Maturing an antibody Fv against cytochrome b-c1 complex subunit 7

A histidine flanked by acids marks the site we are working on. It sits in a loop of cytochrome b-c1 complex subunit 7 from Tetranychidae, the spider mite family. Beside that loop lie a greasy patch and a few basic residues near the chain's start. Our binder is an antibody Fv, with a heavy chain (HC) and a light chain (LC). Every structure and every effect on binding below is computed, not measured.

Target: MRLFRTLLYKVTAEDTSKATLGRLMFKLNEYCKFGLYHDDVYPDEEHEAVTREAVRRLPSEIYHARNFRHIQAMQLDIQKEYLPENQWTSYEDDLKNGRYLQPYIKEVTAELKEREDWEKNHMK

Starting design: VH: EVQLVESGGGLVQPGGSLRLSCAASGFIFFFRSMTWVRQAPGKGLEWVSYIRQFIAGTYYADSVKGRFTISRDNSKNTLYLQMNSLRAEDTAVYYCARTRAYYPSSRPSVWGQGTLVTVSS VL: DIQMTQSPSSLSASVGDRVTITCQASQDIGGSLNWYQQKPGKAPKLLIYDADTLRTGVPSRFSGSGSGTDFTFTISSLQPEDIATYYCQQSGIFPWTFGQGTKVEIK

The two are predicted to dock like this:
Amino acid sequence: MRLFRTLLYKVTAEDTSKATLGRLMFKLNEYCKFGLYHDDVYPDEEHEAVTREAVRRLPSEIYHARNFRHIQAMQLDIQKEYLPENQWTSYEDDLKNGRYLQPYIKEVTAELKEREDWEKNHMK
Amino acid sequence: EVQLVESGGGLVQPGGSLRLSCAASGFIFFFRSMTWVRQAPGKGLEWVSYIRQFIAGTYYADSVKGRFTISRDNSKNTLYLQMNSLRAEDTAVYYCARTRAYYPSSRPSVWGQGTLVTVSS
Amino acid sequence: DIQMTQSPSSLSASVGDRVTITCQASQDIGGSLNWYQQKPGKAPKLLIYDADTLRTGVPSRFSGSGSGTDFTFTISSLQPEDIATYYCQQSGIFPWTFGQGTKVEIK
Repeated sequence: MRLFRTLLYKVTAEDTSKATLGRLMFKLNEYCKFGLYHDDVYPDEEHEAVTREAVRRLPSEIYHARNFRHIQAMQLDIQKEYLPENQWTSYEDDLKNGRYLQPYIKEVTAELKEREDWEKNHMK
Repeated sequence: EVQLVESGGGLVQPGGSLRLSCAASGFIFFFRSMTWVRQAPGKGLEWVSYIRQFIAGTYYADSVKGRFTISRDNSKNTLYLQMNSLRAEDTAVYYCARTRAYYPSSRPSVWGQGTLVTVSS
Repeated sequence: DIQMTQSPSSLSASVGDRVTITCQASQDIGGSLNWYQQKPGKAPKLLIYDADTLRTGVPSRFSGSGSGTDFTFTISSLQPEDIATYYCQQSGIFPWTFGQGTKVEIK
């Protein structure tokens, strides 16, 4: 544990090394065992209002699929079970599809920044 | 509007017991690891205990191991700290905190207001 | 256990001054170091995580740097609202440990 944490801190971009460590981190975080994507669990949780608005902006299909994954995970948690291993989220699928909230988080964050800048400049 | 609200603090005699609660709202509770940190009056911060998201795993500071038990009820969005065999040195404000536990990064990030526990004869 | 040593224990500075606080870990913790601000009567607030990453919404006058065992926290231009006690905290190895705190006051 300690060695892995030390080796993984601020991993520099060497594609092969980073991909190997990324797969290990993906398995250690365990959300894949519940059929979840990264952004189902770890959006920008520091700003819950931003996350809520980003979710509200999701295309309907993505939003409903997200809700299904959350409901499934809640049921598994009650039962204290994981999905069968062949149903776990794959690393490749999570990389491709698991950051689905990030464009909307970025958009909402930029809009809040612009609004705050305007209010600073015009509230005198 | 993430909120963590601690309760259950009070005055207790040495050797007594208390159960602290931390009510969580504004986020998906069962996706988050949670922690307790305490601060004796006029002193610094001391980590007390940690409980994992998903499948339960618990960790304790040596000073409380065997006396304190961290638990959670995901259906009630509530974190607990059962404190037994209390000692004068357990006197502190107890904070619950939501932990962003995503390898390789982990840290308490959102904190409640705290609840005071006083252990005194 | 990893001991975290902050310097100084307290300081006084004028509005606009650059303030620097250091934190030393007794063992290599990589970059698993966080900085908190605690104002009197309030809960701690996370400012910087992973040594140098500013939490969103925290003013840009706050910054952090370092890795391994030696870490630095800087306020580039001290403001009156920055009166607080500042703590470093390592989260690389259980038990998580805090520095003893640095009290920052205005002259």

Numbering runs sequentially along each chain. The histidine is target H47, with D44, E45 and E46 before it and E48 after. In the starting model, HC R98 forms a salt bridge with E48, and LC R55 forms one with E46. HC F54 and F31 cover the greasy patch around Y31, F34, L36 and V41. HC Y103 packs on M25, L28 and N29. In each round we compare a set of edits with the working design, and carry them forward only if the prediction improves. Try to guess each outcome from the edits first.

1. We edit HC R52→N and R98→L, with LC G30→A and I93→R. For this variant, we'd expect binding to be far weaker than the working design's. R98 held a salt bridge with E48, while L98 only grazes H47. N52 loses a slight touch on E30, A30 meets nothing, and R93 merely brushes R5, T6 and Y9. The pose shifts, and HC Q53 drops its hydrogen bond to Y42. Leucine has no charge to offer the acids, which may be part of the cost, but four edits moved together. The working design stays as it was.

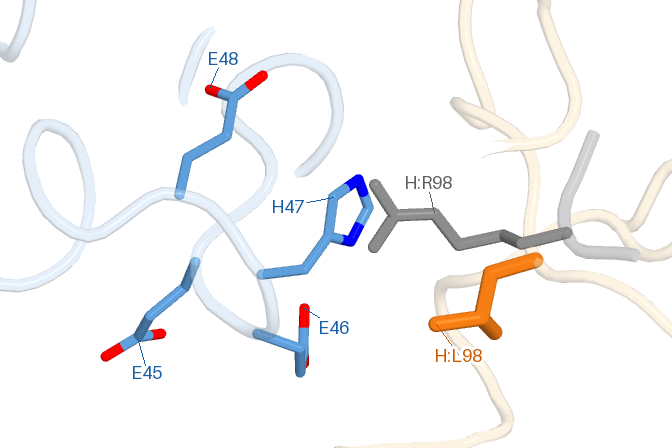
HC R98→L beside target residues E45, E46, H47 and E48, with the old side chain in gray, the new one in orange and the target's residues in blue. Throughout, dashed lines are the polar contacts of just the one model drawn; the text goes by what most predictions agree on, which may be fewer bonds.

2. We edit HC F30→W and F54→T. Predicted log: F30→W plus F54→T against the working design, far worse. W30 still packs on A73 and D77 but leaves M74. F54 covered Y31, F34, L36 and V41; T54 keeps only F34 and adds a hydrogen bond to E30. Threonine is smaller and more polar, so it probably fills the greasy patch poorly, though the tryptophan may share the blame. Neither edit is kept.

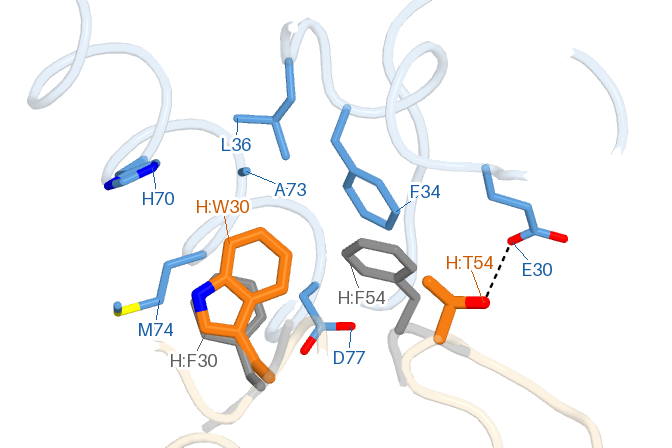
HC F30→W and F54→T beside target residues E30, F34, L36, H70, A73, M74 and D77.

3. We edit HC G26→M, I28→L and F54→Y, with LC G92→A. Scoring this set suggests far poorer binding to the target. Y54 packs on F34 alone, where F54 also reached Y31, L36 and V41. L28 gains packing on H70, M26 finds no steady partner, and A92 loses the backbone hydrogen bond that G92 made to R5. Tyrosine keeps the ring but adds a polar hydroxyl, which may suit this patch less well. The four edits can't be separated, and all are dropped.

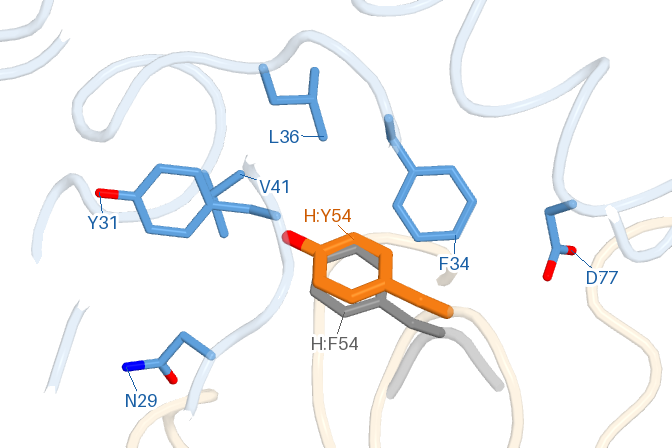
HC F54→Y beside target residues N29, Y31, F34, L36, V41 and D77.

4. We edit LC S32→Y alone. For the S32→Y variant, we'd expect binding to be stronger than the working design's. S32 had no steady contact with the target; Y32 packs on Y9. The likely reason is simple: an aromatic ring can stack against a tyrosine that the small serine left uncovered. With a single edit, the predicted gain belongs to it. The working design now carries LC Y32.

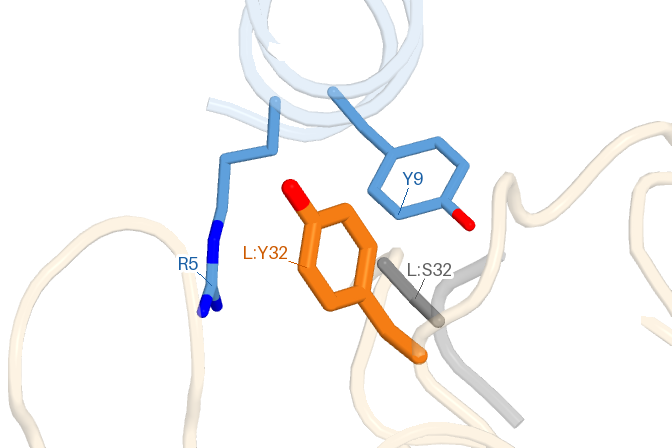
LC S32→Y beside target residues R5 and Y9.

5. We edit HC R100→F and LC G30→S. Predicted log: R100→F plus G30→S against the working design, better. R100 packed on Y42 and E45 and formed a salt bridge with E45. F100 keeps the packing without the salt bridge. S30 has no steady contact, while HC R52 gains a salt bridge with E30. That new charge pair may help, but the contacts don't clearly account for the gain, nor say which edit earns it. Both go into the working design.

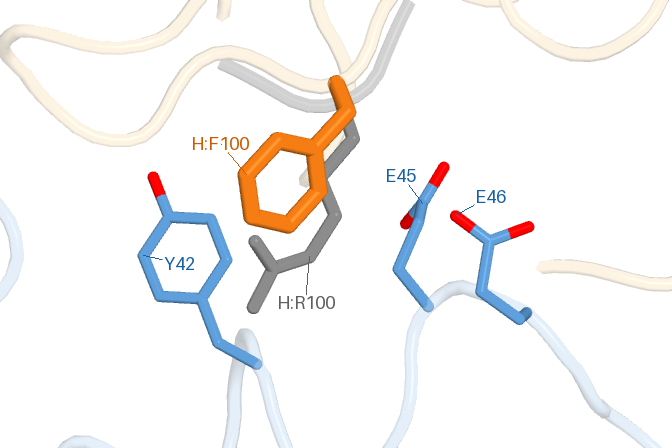
HC R100→F beside target residues Y42, E45 and E46.

6. We edit HC F30→L, F31→E and R32→N, with LC Y49→Q. Scoring this set suggests far poorer binding to the target. Before the edits, F31 packed on L36, V41 and H70, F30 sat on F34, A73 and D77, and R32 bonded to the backbone of V41 and paired with E45. Y49 only skimmed E46. Afterwards the model can't settle on a trustworthy placement, so there are no new contacts to read. A charged glutamate where a greasy ring sat is a plausible culprit, but not a proven one. The working design is unchanged.

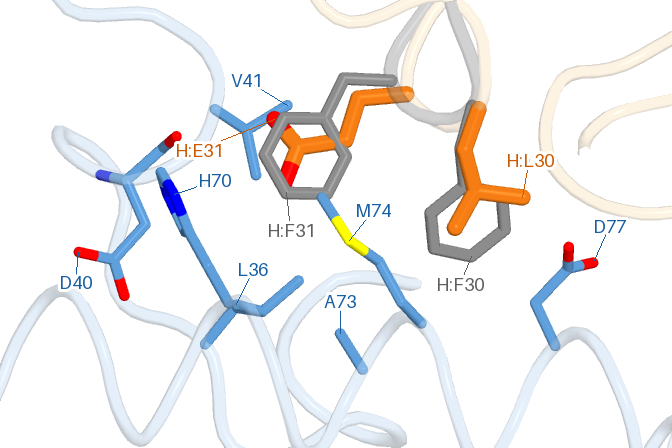
HC F31→E and F30→L, laid onto the earlier design's pose, beside target residues L36, D40, V41, H70, A73, M74 and D77.

7. We edit HC F30→L, I55→R and P104→F, with LC G31→D. For this variant, we'd expect binding to be stronger than the working design's. L30 packs on A73, M74 and D77, giving up F34 for M74. R55 keeps Y82, leaves F34, K80 and E81, and makes a hydrogen bond to E30 through its own backbone. F104 packs on M25, as P104 did. LC D31 reaches the backbone of R2 with its side chain, something glycine could not do, which may contribute. The pose shifts, F54 adds packing on E30 and L36, and R52 loses its salt bridge with E30. No single edit can claim the gain, and all four are carried forward.

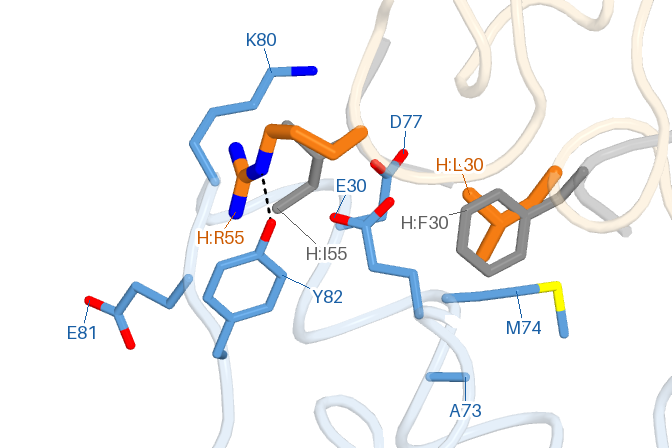
HC I55→R and F30→L beside target residues E30, A73, M74, D77, K80, E81 and Y82.

8. We edit HC R52→Y and R98→S. Predicted log: R52→Y plus R98→S against the working design, worse. R98 now had salt bridges with both E46 and E48; S98 only grazes H47. Y52 gives up a faint touch on L28. HC V2 and F27 move onto E46, but Q53 and A101 both lose their hydrogen bonds to Y42. As in round 1, an uncharged side chain at HC 98 cannot pair with the acids, a likely cost, though position 52 changed both times. Both edits are dropped.

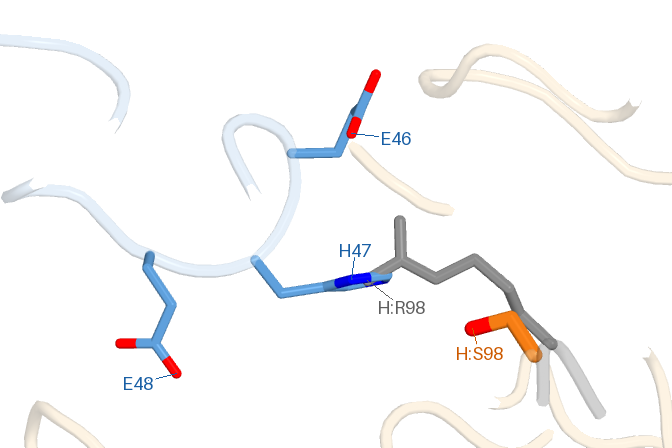
HC R98→S beside target residues E46, H47 and E48.

9. We edit HC F54→N alone. Scoring F54→N suggests far poorer binding to the target. F54 packed on E30, Y31, F34, L36 and V41; N54 keeps only a hydrogen bond to E30. The pose shifts too, and R98 loses its salt bridge with E48. A small polar side chain probably can't replace a large greasy one here. This round isolates the position, so the predicted loss belongs to this edit. F54 stays.

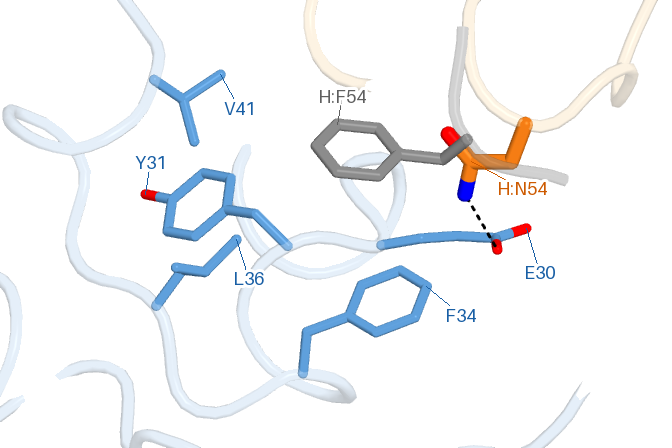
HC F54→N beside target residues E30, Y31, F34, L36 and V41.

10. We edit HC F54→D and LC Y32→F. For this variant, we'd expect binding to be far weaker than the working design's. D54 stays against E30, another acid, and loses Y31, F34, L36 and V41. LC F32 moves from M1 to R5 and Y9. HC R32 gains a salt bridge with D44, while R98 loses its own with E48. Two negative charges side by side should repel, which fits the drop, although the light-chain edit can't be cleared. The working design stands.

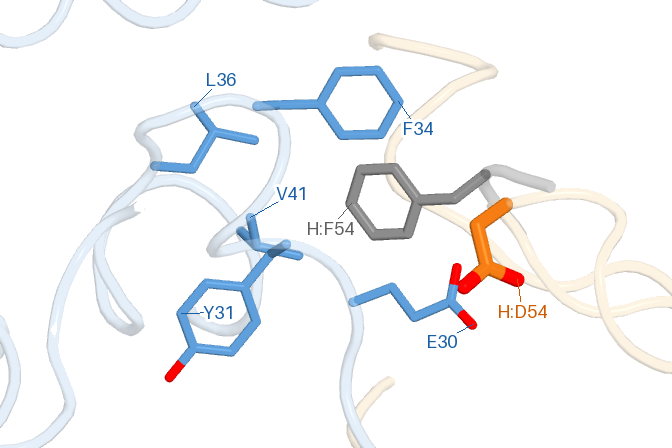
HC F54→D beside target residues E30, Y31, F34, L36 and V41.

11. We edit LC D52→W alone. Predicted log: D52→W against the working design, equivalent. D52 formed a salt bridge with R2, and W52 has no steady contact at all. On paper that is a lost charge pair, yet the prediction barely registers it, so this bridge may be worth little. The contacts don't show what, if anything, makes up for it. With no gain, D52 stays.

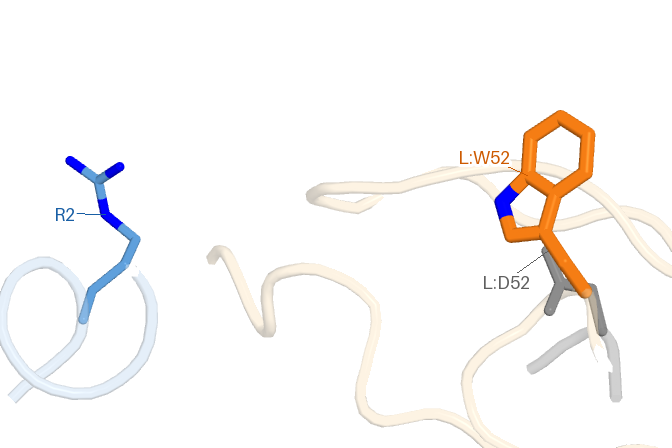
LC D52→W beside target residue R2.

12. We edit HC I28→V, R52→S and R55→S, with LC Y49→A. Scoring this set suggests poorer binding to the target. V28 slips from packing on H70 to brushing M74. S55 loses both the backbone hydrogen bond to E30 and the packing on Y82, and S52 loses a light touch on L28. A49 can't make the hydrogen bond that Y49 made to E45. Each new side chain is smaller than the old, so lost contact area is a fair guess at the cause, shared in unknown proportions. None is kept.

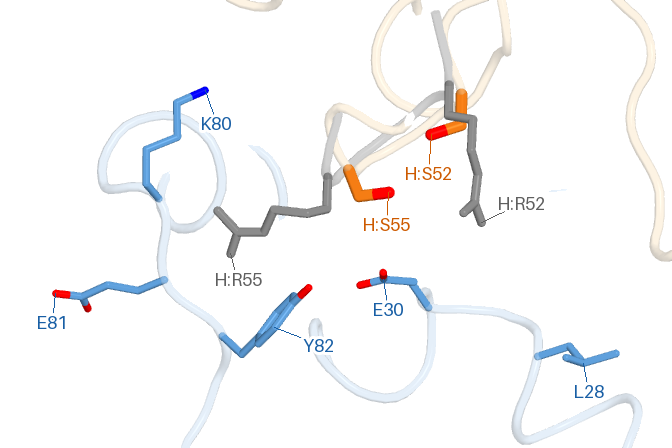
HC R55→S and R52→S beside target residues L28, E30, K80, E81 and Y82.

13. We edit HC F54→E and Y103→W. For this variant, we'd expect binding to be far weaker than the working design's. E54 only skims N29 and E30. Y103 packed on L8, M25, L28 and N29 and hydrogen-bonded to N29; W103 packs on L21, G22 and M25 without that bond. A101 also loses its backbone bond to Y42. A negative charge at 54, near E30, again looks unfavorable, but the tryptophan may matter as well. Both edits are dropped.

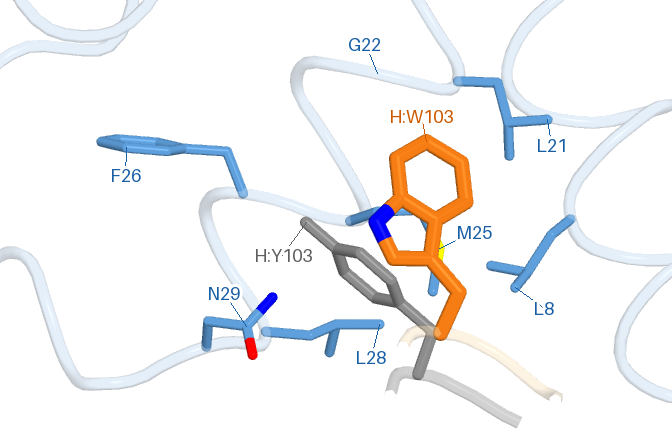
HC Y103→W beside target residues L8, L21, G22, M25, F26, L28 and N29.

14. We edit HC L30→F and F54→L. Predicted log: L30→F plus F54→L against the working design, worse. F30 regains F34 and keeps A73 and D77, but leaves M74. L54 holds only Y31 and F34, losing E30, L36 and V41. Leucine is greasy but smaller than phenylalanine, so it probably covers less of the patch. The pair can't be split, and the working design keeps L30 and F54.

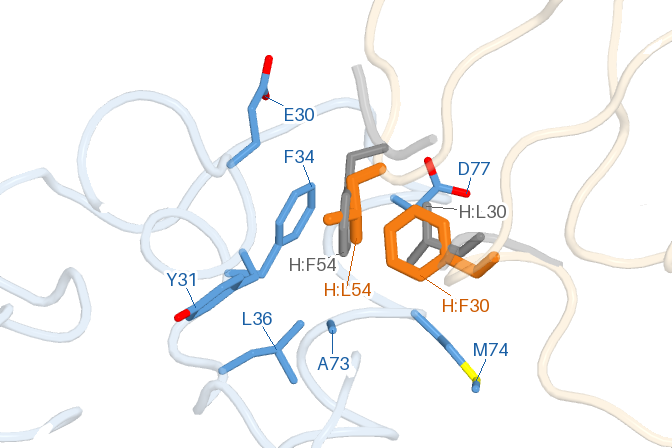
HC F54→L and L30→F beside target residues E30, Y31, F34, L36, A73, M74 and D77.

15. We edit HC F31→Y alone. Scoring F31→Y suggests unchanged binding to the target. Y31 keeps the packing on L36, V41 and H70, adds D40, and forms a hydrogen bond to H70. LC D31 also gains a salt bridge with R5, while HC L30 lets go of M74. The ring is preserved, which probably explains why nothing is lost; why the extra contacts bring no gain is unclear. F31 stays.

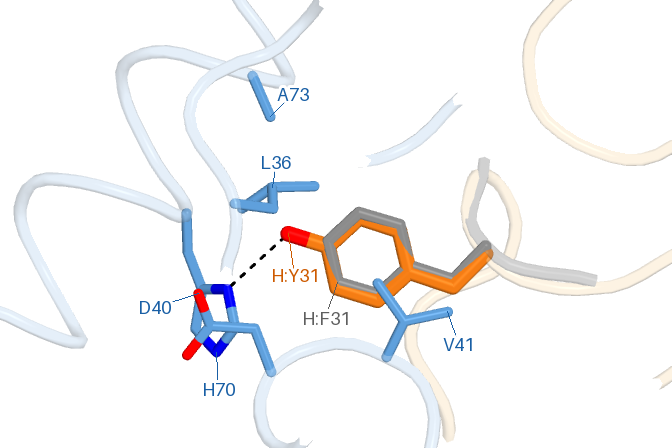
HC F31→Y beside target residues L36, D40, V41, H70 and A73.

16. We edit HC F31→G, R55→I and Y103→S, with LC S30→G. For this variant, we'd expect binding to be far weaker than the working design's. The model finds no reliable placement, so only the old contacts can guide us: F31 on L36, V41 and H70, Y103 on L8, M25, L28 and N29, and R55 on Y82. Glycine and serine remove two aromatic rings at once, a likely cause, though not one this round can pin down. All four edits are dropped.

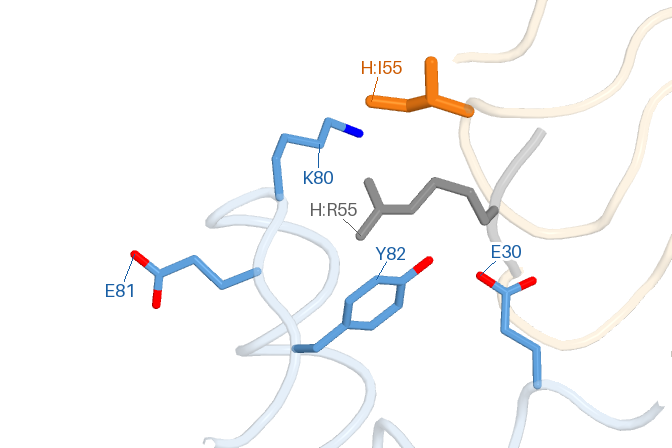
HC R55→I, laid onto the earlier design's pose, beside target residues E30, K80, E81 and Y82.

17. We edit HC F31→R and R55→S. Predicted log: F31→R plus R55→S against the working design, far worse. Again no dependable pose emerges. F31 had packed on L36, V41 and H70, and R55 had bonded to E30 and packed on Y82. A positive charge probably sits badly against L36 and V41, but the serine at 55 can't be excused. Neither edit is kept.

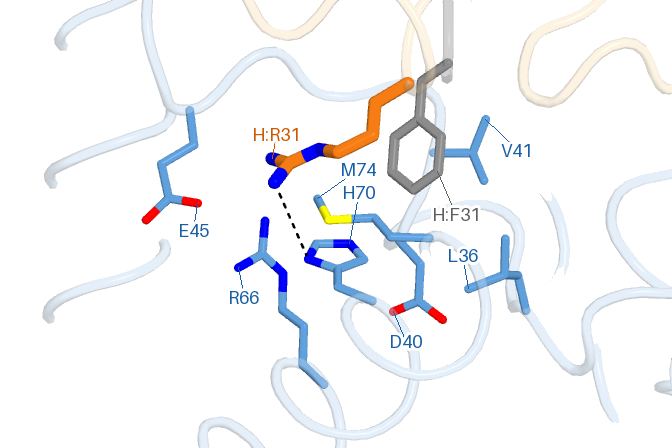
HC F31→R beside target residues L36, D40, V41, E45, R66, H70 and M74.

The best design overall is therefore the one from round 7, which also carries the edits of rounds 4 and 5. It is predicted to bind far better than the start.

Final design: VH: EVQLVESGGGLVQPGGSLRLSCAASGFIFLFRSMTWVRQAPGKGLEWVSYIRQFRAGTYYADSVKGRFTISRDNSKNTLYLQMNSLRAEDTAVYYCARTFAYYFSSRPSVWGQGTLVTVSS VL: DIQMTQSPSSLSASVGDRVTITCQASQDISDYLNWYQQKPGKAPKLLIYDADTLRTGVPSRFSGSGSGTDFTFTISSLQPEDIATYYCQQSGIFPWTFGQGTKVEIK

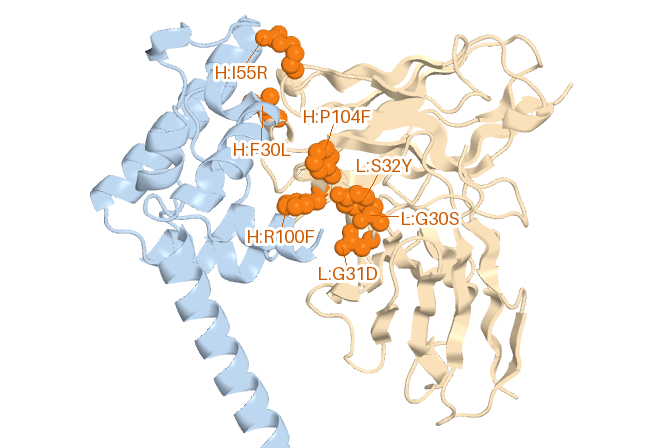
The whole final complex, with the target in pale blue, the binder in pale orange and the side chains that differ from the start as orange spheres.

What does this target want from a binder? The predictions favor phenylalanine at HC 54, over E30, Y31, F34, L36 and V41. Six replacements there all came out lower, and asparagine did so alone. At HC 31, they favor an aromatic ring against L36, V41 and H70. Tyrosine matched phenylalanine, while glutamate, glycine and arginine appeared only in losing groups.

Facing the acids, they favor arginine at HC 98. Leucine and serine both lost, though always alongside a change at 52. At HC 100, phenylalanine packing on Y42, E45 and E46 did better than arginine in a paired edit, so not every position near the acids needs a positive charge. HC Y103, against L8, M25, L28 and N29, looks worth keeping, with the caution that its replacements were never tested alone.

Leucine at HC 30 and arginine at HC 55 arrived together in a winning set, so their separate worth is open. On the light chain, the clearest lesson is an aromatic residue at 32, where tyrosine beat serine by itself. LC 52 seems tolerant.

As for what to avoid, the predictions speak against polar, charged or smaller side chains at HC 54, and advise caution with charge or glycine at HC 31 and with losing the positive charge at HC 98.